# Substitutions in a minibinder against a DUF1884 domain-containing protein

The target was a DUF1884 domain-containing protein from Thermococcaceae.

Target sequence: MSNKNNVSLHIIDLLTSTISELKEEGFEPDLILVGPEFKKYLSEEMIGMLKMKVYYIEELGSDAIIADSKYLGQLKKASKRISIEPLLKELEWEKVLKELPEIKEELE

Starting binder sequence: QALRRLAFPGRGLNIFFAEEGESPEELLERAEREAEEEAPRYRRPKFRLAPPANGSGLPAVVIRYAPPPPQ

In silico complex, binder last:
Amino acid sequence: MSNKNNVSLHIIDLLTSTISELKEEGFEPDLILVGPEFKKYLSEEMIGMLKMKVYYIEELGSDAIIADSKYLGQLKKASKRISIEPLLKELEWEKVLKELPEIKEELE
Amino acid sequence: QALRRLAFPGRGLNIFFAEEGESPEELLERAEREAEEEAPRYRRPKFRLAPPANGSGLPAVVIRYAPPPPQ
């Protein structure tokens, strides 16, 4: 299994928790803006499960924005920004440790 | 009515969403007017249409400002 599938599982968790945070704050998120690096780890199935308005925005890079469209331009807290970069860096570090087990044992 | 936009000042980026019944051409013209009101003289905006990817929602325009010139 490639690291792409592992990142995709983490993306589902990140999206789900972000949507839940907005709902707990009293919003109904219905909009997602997706950068091209973030998009690489989204399947059409995941997008369909979100039931959101989707926009692909080249300038967002590794980021995605989840928002309640009723409050755009009024409440900054009605939107949340997430990024794939911390997940990719974490997984790259884990990959290095697995490929070099001698390093891992020394650090223990 | 509330302004339907998202701003990302650290990237020099604004995203405007169309109003009900607004054509892509009308959206671009409105975005140009509002960008002129906000833009500093040294930041020339660039505009790009962003249609909704999944067929639901209204068109949007992406406004990108050039970074300030280096000293």

All structures and binding effects described here, however plausible, were computed rather than measured.

## R to P at position 48

With R to P introduced at binder position 48, the predicted verdict for binding was severe impairment. R48, in strand 3, had formed a salt bridge with target E59, and the mutant had no reliable pose. Proline removes the charge and fits strands poorly, so either effect could have been responsible.

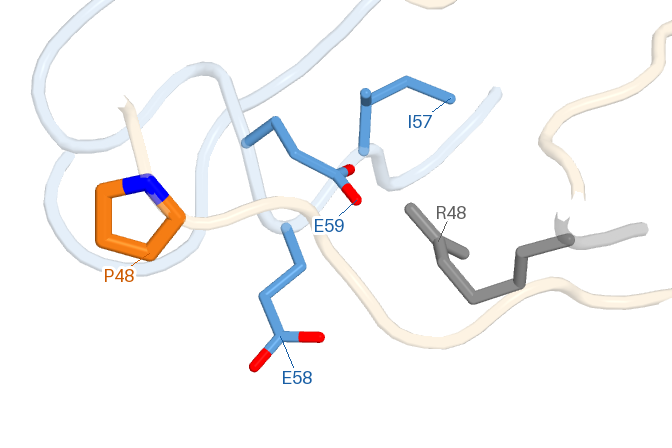
R to P at position 48, laid onto the earlier pose near target I57, E58 and E59, with the old side chain gray, the new one orange and target residues blue. These views use one predicted model apiece and draw its polar contacts as dashes; the text follows the consensus of the predictions, so the two can differ.

## L to P at position 13 and S to Y at position 56

Versus the incumbent, still the starting design, this mutant was predicted to bind worse. L13 in strand 2 had rested against target E59, while loop residue S56 had grazed target M52 and K53. The mutant could not be placed confidently, perhaps because of proline in the strand or added bulk in the loop.

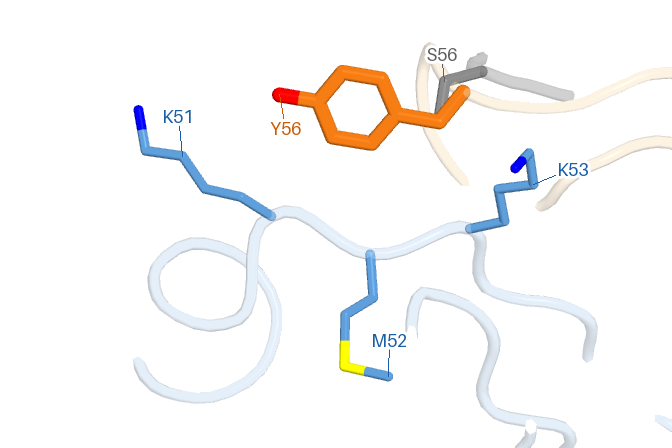
S to Y at position 56, near target K51, M52 and K53.

## P to K at position 52

Predicted affinity following P to K at position 52 decreased. The binder's P52 had lain against target Y55, and no dependable pose emerged with lysine. Proline both stiffens a loop and stacks well on aromatic rings, which a flexible, charged side chain probably could not match.

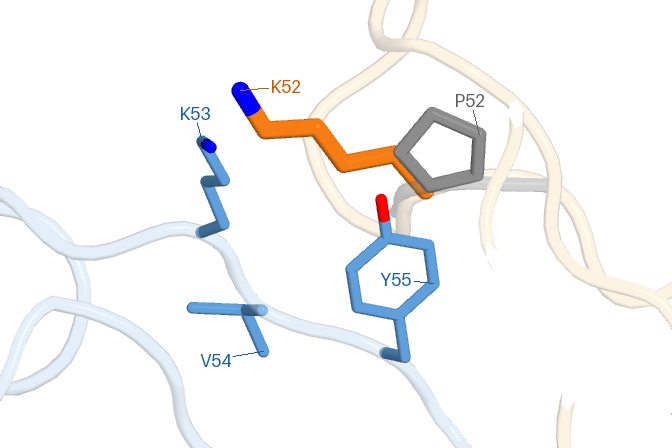
P to K at position 52, near target K53, V54 and Y55.

## A to D at position 2, I to F at position 15 and F to Q at position 17

Engineered into the incumbent, these substitutions greatly loosened predicted binding and left the pose uncertain. Loop residue A2 had only brushed target Q74. In strand 2, I15 had contacted target I57, and F17 had covered target L31, L33, Y55 and L72. Polar glutamine seemed ill suited to that hydrophobic patch, although its effect was not isolated.

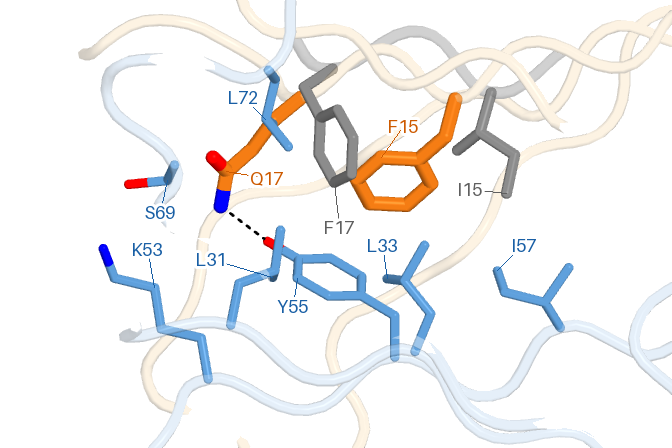
F to Q at position 17 and I to F at position 15, near target L31, L33, Y55, I57 and L72.

## F to A at position 16

With F to A at position 16, the predicted verdict was a large improvement, and the mutant became the incumbent. Neither side chain at this strand 2 position made steady contact with the target. Elsewhere, binder L6 gained packing against target A67, and binder R64 formed a salt bridge with target E59. The benefit was presumably indirect, perhaps through the way the binder's strands settled.

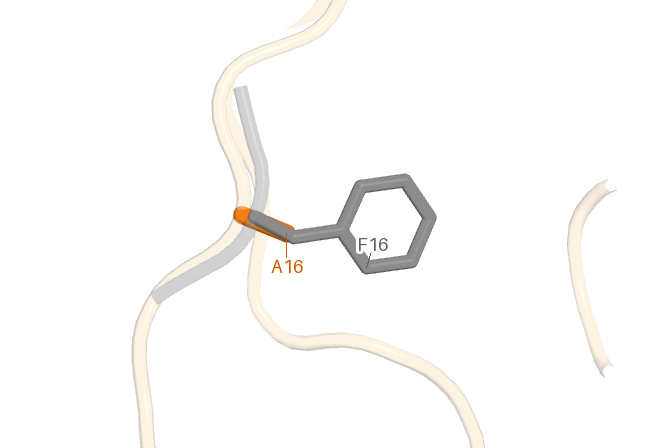
F to A at position 16, with no target residue close enough to be drawn.

## L to M at position 13, F to P at position 47 and N to S at position 54

Versus the new incumbent, this mutant was predicted to bind far worse, with no reliable pose. L13 had lain against target E59, and loop residue N54 had hydrogen-bonded to the backbone of target M52 and V54. F47 had no steady target contact, but proline there might have distorted strand 3.

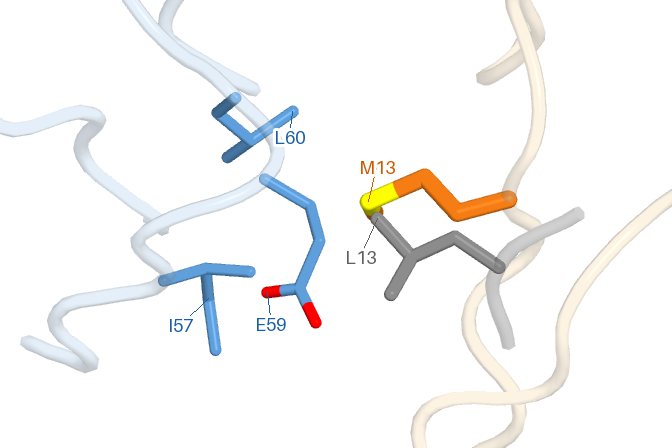
L to M at position 13, near target I57, E59 and L60.

## N to G at position 54

Predicted affinity following N to G at position 54 fell sharply, and the pose became uncertain. Glycine lacks the side chain with which N54 had packed against target V54 and hydrogen-bonded to the nearby backbone. In this incumbent, the loop may have depended on that support.

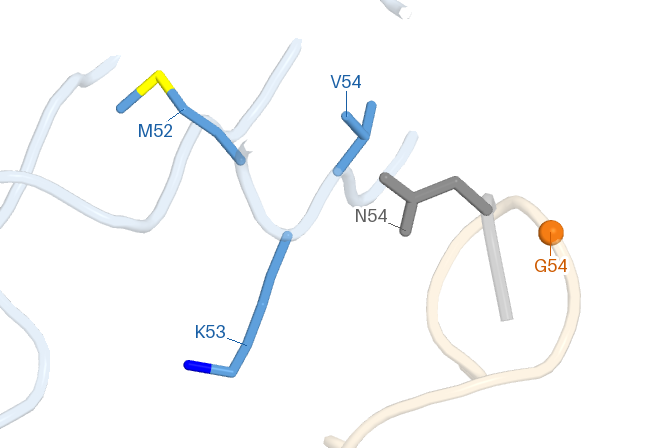
N to G at position 54, near target M52, K53 and V54.

## A to R at position 2, R to A at position 5 and P to G at position 52

Engineered into the incumbent, these substitutions greatly loosened predicted binding, and no pose could be trusted. A2 had no steady target contact. R5 in strand 1 had bonded to target G73 backbone to backbone, which alanine could in principle also do. Glycine at 52 removed the ring that had met target Y55, a plausible but unproven cause.

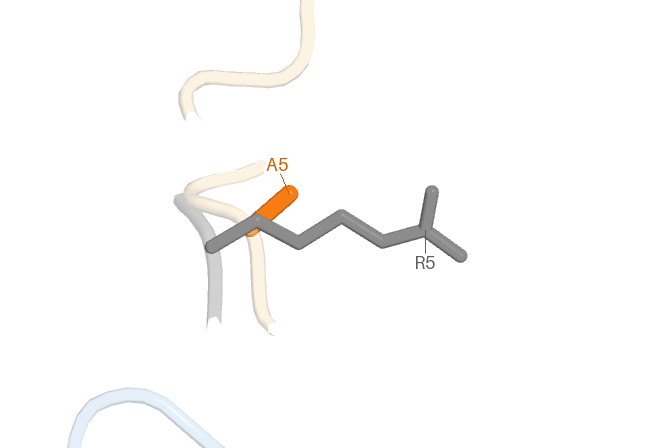
R to A at position 5, with no target residue close enough to be drawn.

## A to D at position 53 and V to I at position 62

With this pair introduced, the predicted verdict was severe impairment, without a dependable pose. Loop residue A53 had shared a backbone hydrogen bond with target V54 and nestled against V54 and Y56. V62 in strand 4 had contacted target I57. A charge at the first site or extra bulk at the second may have spoiled a close fit.

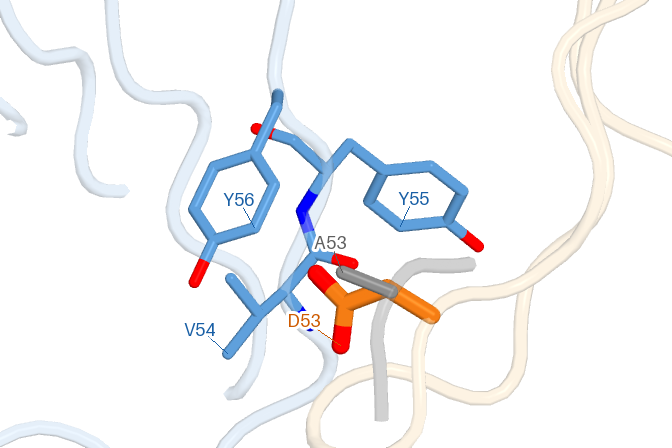
A to D at position 53, laid onto the earlier pose near target V54, Y55 and Y56.

## A to Y at position 50 and A to I at position 60

Versus the incumbent, this mutant was predicted to bind worse. A50 in strand 3 had only skimmed target Y55 and I57, whereas tyrosine packed against target Y56, I57 and E59 and hydrogen-bonded to E59 and the E58 backbone. Isoleucine at 60, in strand 4, kept alanine's contact with target Y55 and added I57.

However, binder R5 lost its bond to target G73, and binder L6 left target L33 and A67. The added bulk may have won local contacts by levering strand 1 away.

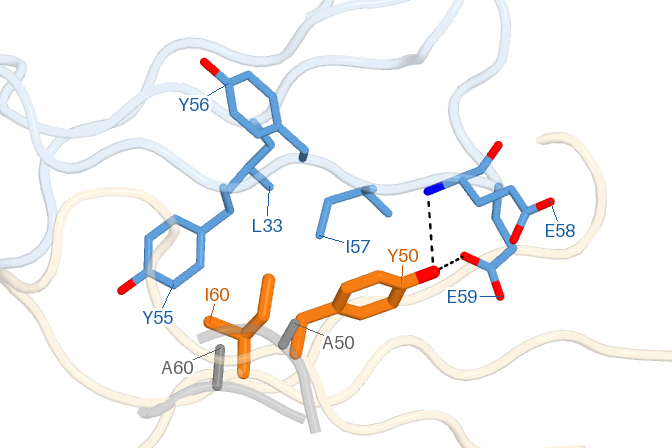
A to Y at position 50 and A to I at position 60, near target Y55, Y56, I57, E58 and E59.

## R to E at position 4, R to V at position 5 and R to Q at position 11

Predicted affinity following these substitutions decreased. Binder residues 4 and 5 lost their hydrogen bonds to the backbone of target S69 and G73, respectively. Loop residue R11 had bonded to the backbone of target E59 and L60 and formed a salt bridge with target D63, though close to the like charge of target R81. Glutamine only grazed E59 and R81, so polar contacts were apparently surrendered with little in return.

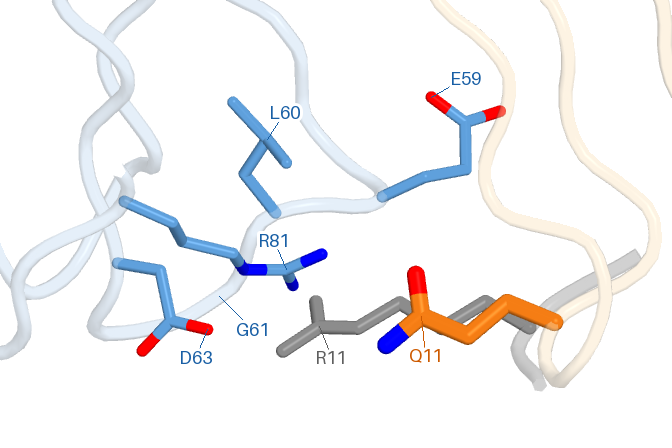
R to Q at position 11, near target E59, L60, D63 and R81.

## R to N at position 48

Engineered into the incumbent, R to N at position 48 greatly loosened predicted binding and gave no reliable pose. Asparagine is short and neutral but lacks proline's backbone constraint, which pointed to the lost salt bridge with target E59 as a cause common to both mutants.

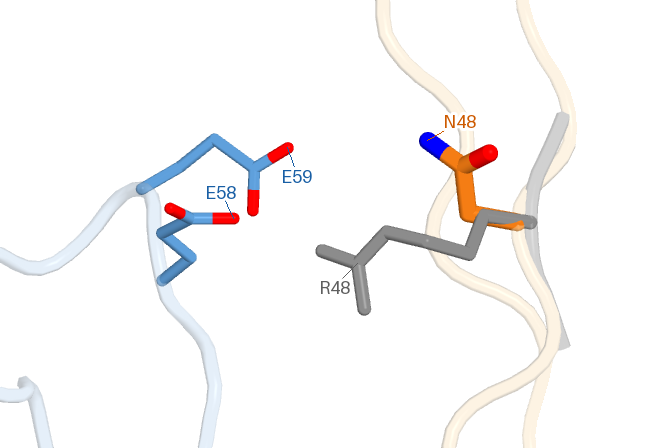
R to N at position 48, near target E58 and E59.

## G to D at position 10, R to L at position 11 and N to G at position 54

With these substitutions introduced, the predicted verdict was improvement, and the mutant became the incumbent. Loop position 10, previously without steady contact, now formed a salt bridge with target R81. L11 gave up arginine's polar bonds but packed against target L60 and removed the like charge near R81. Binder F8 also reached R81, while binder L6 lost target A67.

G54 only brushed target V54. Because that substitution alone had been strongly unfavorable, the better match of charge and hydrophobicity at positions 10 and 11 probably compensated for it.

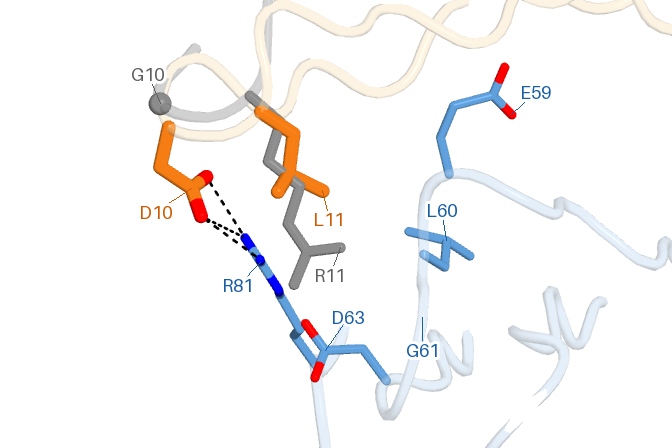
R to L at position 11 and G to D at position 10, near target E59, L60, D63 and R81.

## R to E at position 48

Versus the new incumbent, the R to E mutant at position 48 was predicted to bind far worse. The salt bridge to target E59 vanished, and glutamate found no steady partner, probably being repelled by target E58 and E59. Binder F17 also lost target L33, and binder V62 lost target I57.

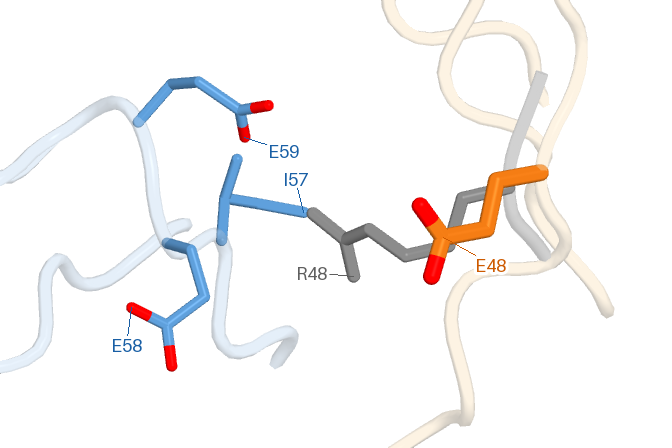
R to E at position 48, near target I57, E58 and E59.

## F to L at position 17, S to T at position 56 and R to N at position 64

Predicted affinity following these substitutions fell sharply. L17 retained target Y55 but not L31, L33 or L72, suggesting that leucine was too small to span the patch. T56 lost a faint contact with target K53, and N64 in strand 4 lost arginine's packing and salt bridge with target E59. The separate costs were not resolved.

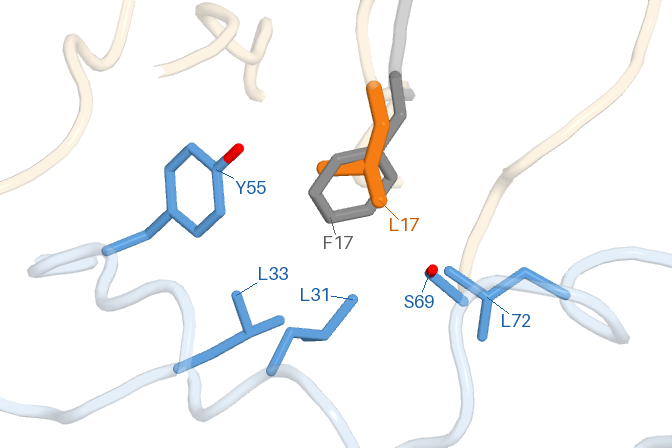
F to L at position 17, near target L31, L33, Y55 and L72.

## A to F at position 50

Engineered into the incumbent, A to F at position 50 greatly loosened predicted binding. Phenylalanine packed against target I57, which alanine had merely skimmed, but binder R4 lost its packing against target L72. As with tyrosine, bulk here may have shifted the binder, though the contacts hardly explained so large a drop.

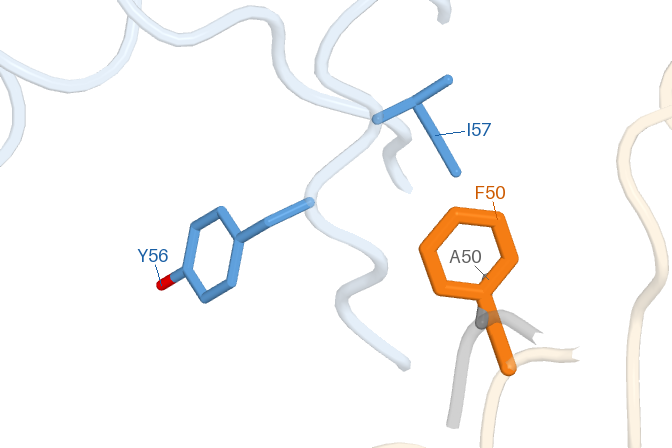
A to F at position 50, near target Y56 and I57.

## R to P at position 4 and A to T at position 50

With this pair introduced, the predicted verdict was severe impairment. Loop residue R4 had hydrogen-bonded to the backbone of target S69 and packed against target L72, whereas proline only grazed L72. T50, much like alanine, touched target Y55 to I57 lightly. The lost R4 contacts were the visible change, but a cost from threonine could not be excluded.

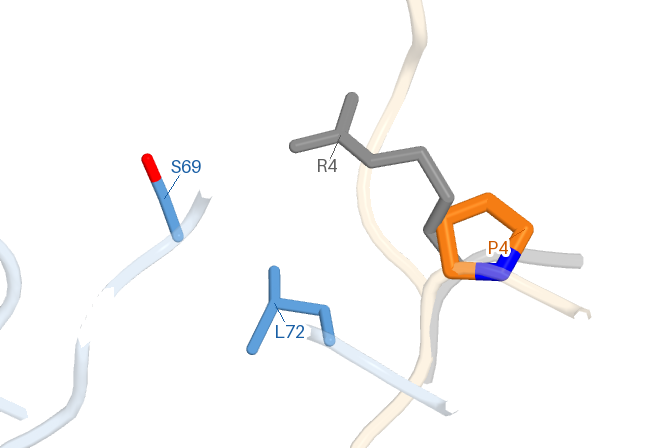
R to P at position 4, near target S69 and L72.

## F to Y at position 17 and A to Q at position 50

Versus the incumbent, this mutant was predicted to bind far worse and could not be placed confidently. Tyrosine added a hydroxyl to the ring that had covered target L31, L33, Y55 and L72, while glutamine enlarged the small residue beside target I57. Either burying the hydroxyl or crowding position 50 could have been costly.

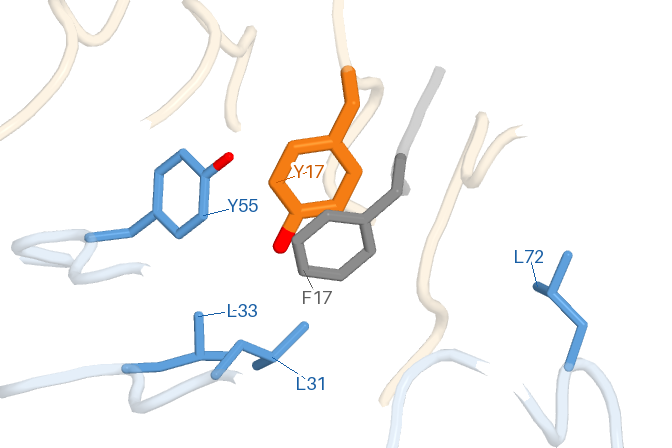
F to Y at position 17, near target L31, L33, Y55 and L72.

## I to V at position 15 and S to D at position 56

Predicted affinity following these substitutions increased, and the mutant became the incumbent. V15 packed against target L33 instead of I57, and binder F8 gained contacts with target L33 and L60. The smaller valine may have let the strands settle closer. D56, like serine, only brushed target K53, although charge attraction might have helped.

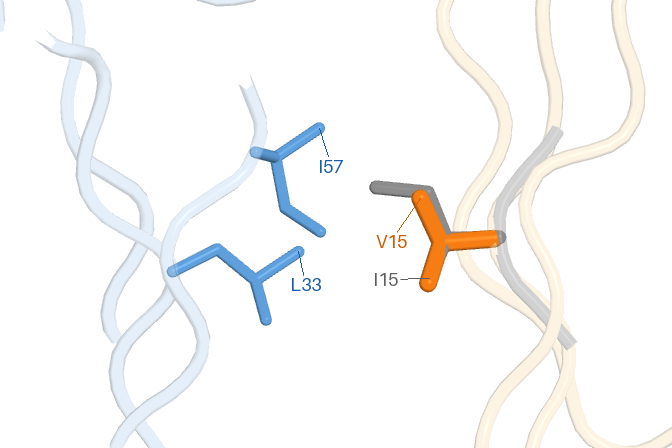
I to V at position 15, near target L33 and I57.

## The final design and the target's preferences

This last incumbent was the best design overall, with a confidently modelled interface and far stronger predicted binding than the start. It carried G to D at position 10, R to L at 11, I to V at 15, F to A at 16, N to G at 54 and S to D at 56.

Final binder sequence: QALRRLAFPDLGLNVAFAEEGESPEELLERAEREAEEEAPRYRRPKFRLAPPAGGDGLPAVVIRYAPPPPQ

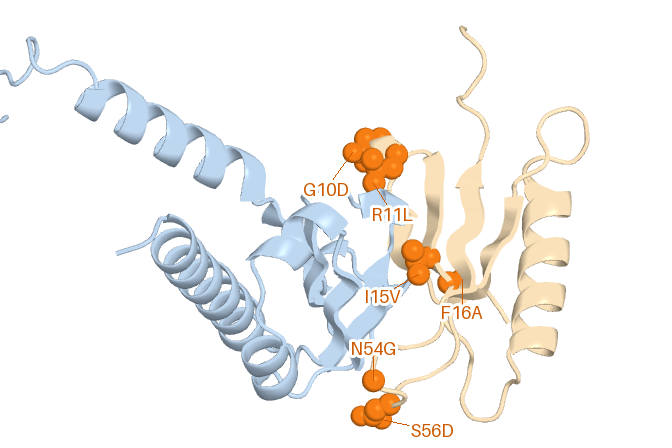
The final complex, with the target pale blue, the binder pale orange and side chains that differ from the start as orange spheres.

The predictions favored hydrophobic coverage of target L31, L33, Y55, L60, I65 and L72 by binder L6, F8, L11, V15 and F17. Around this core, they favored complementary charges: arginine at binder positions 48 and 64 beside target E59, and aspartate at 10 beside target R81. The best design also retained R4, R5, A53 and L58 for hydrogen bonds involving backbone atoms, and P52 against target Y55.

Small side chains were preferred at binder positions 16 and 50. The predictions argued against losing the positive charge at 48, adding bulk at 50, replacing P52 or putting proline in a strand. Although these were tested only in combination, they also disfavored smaller or more polar residues at 17.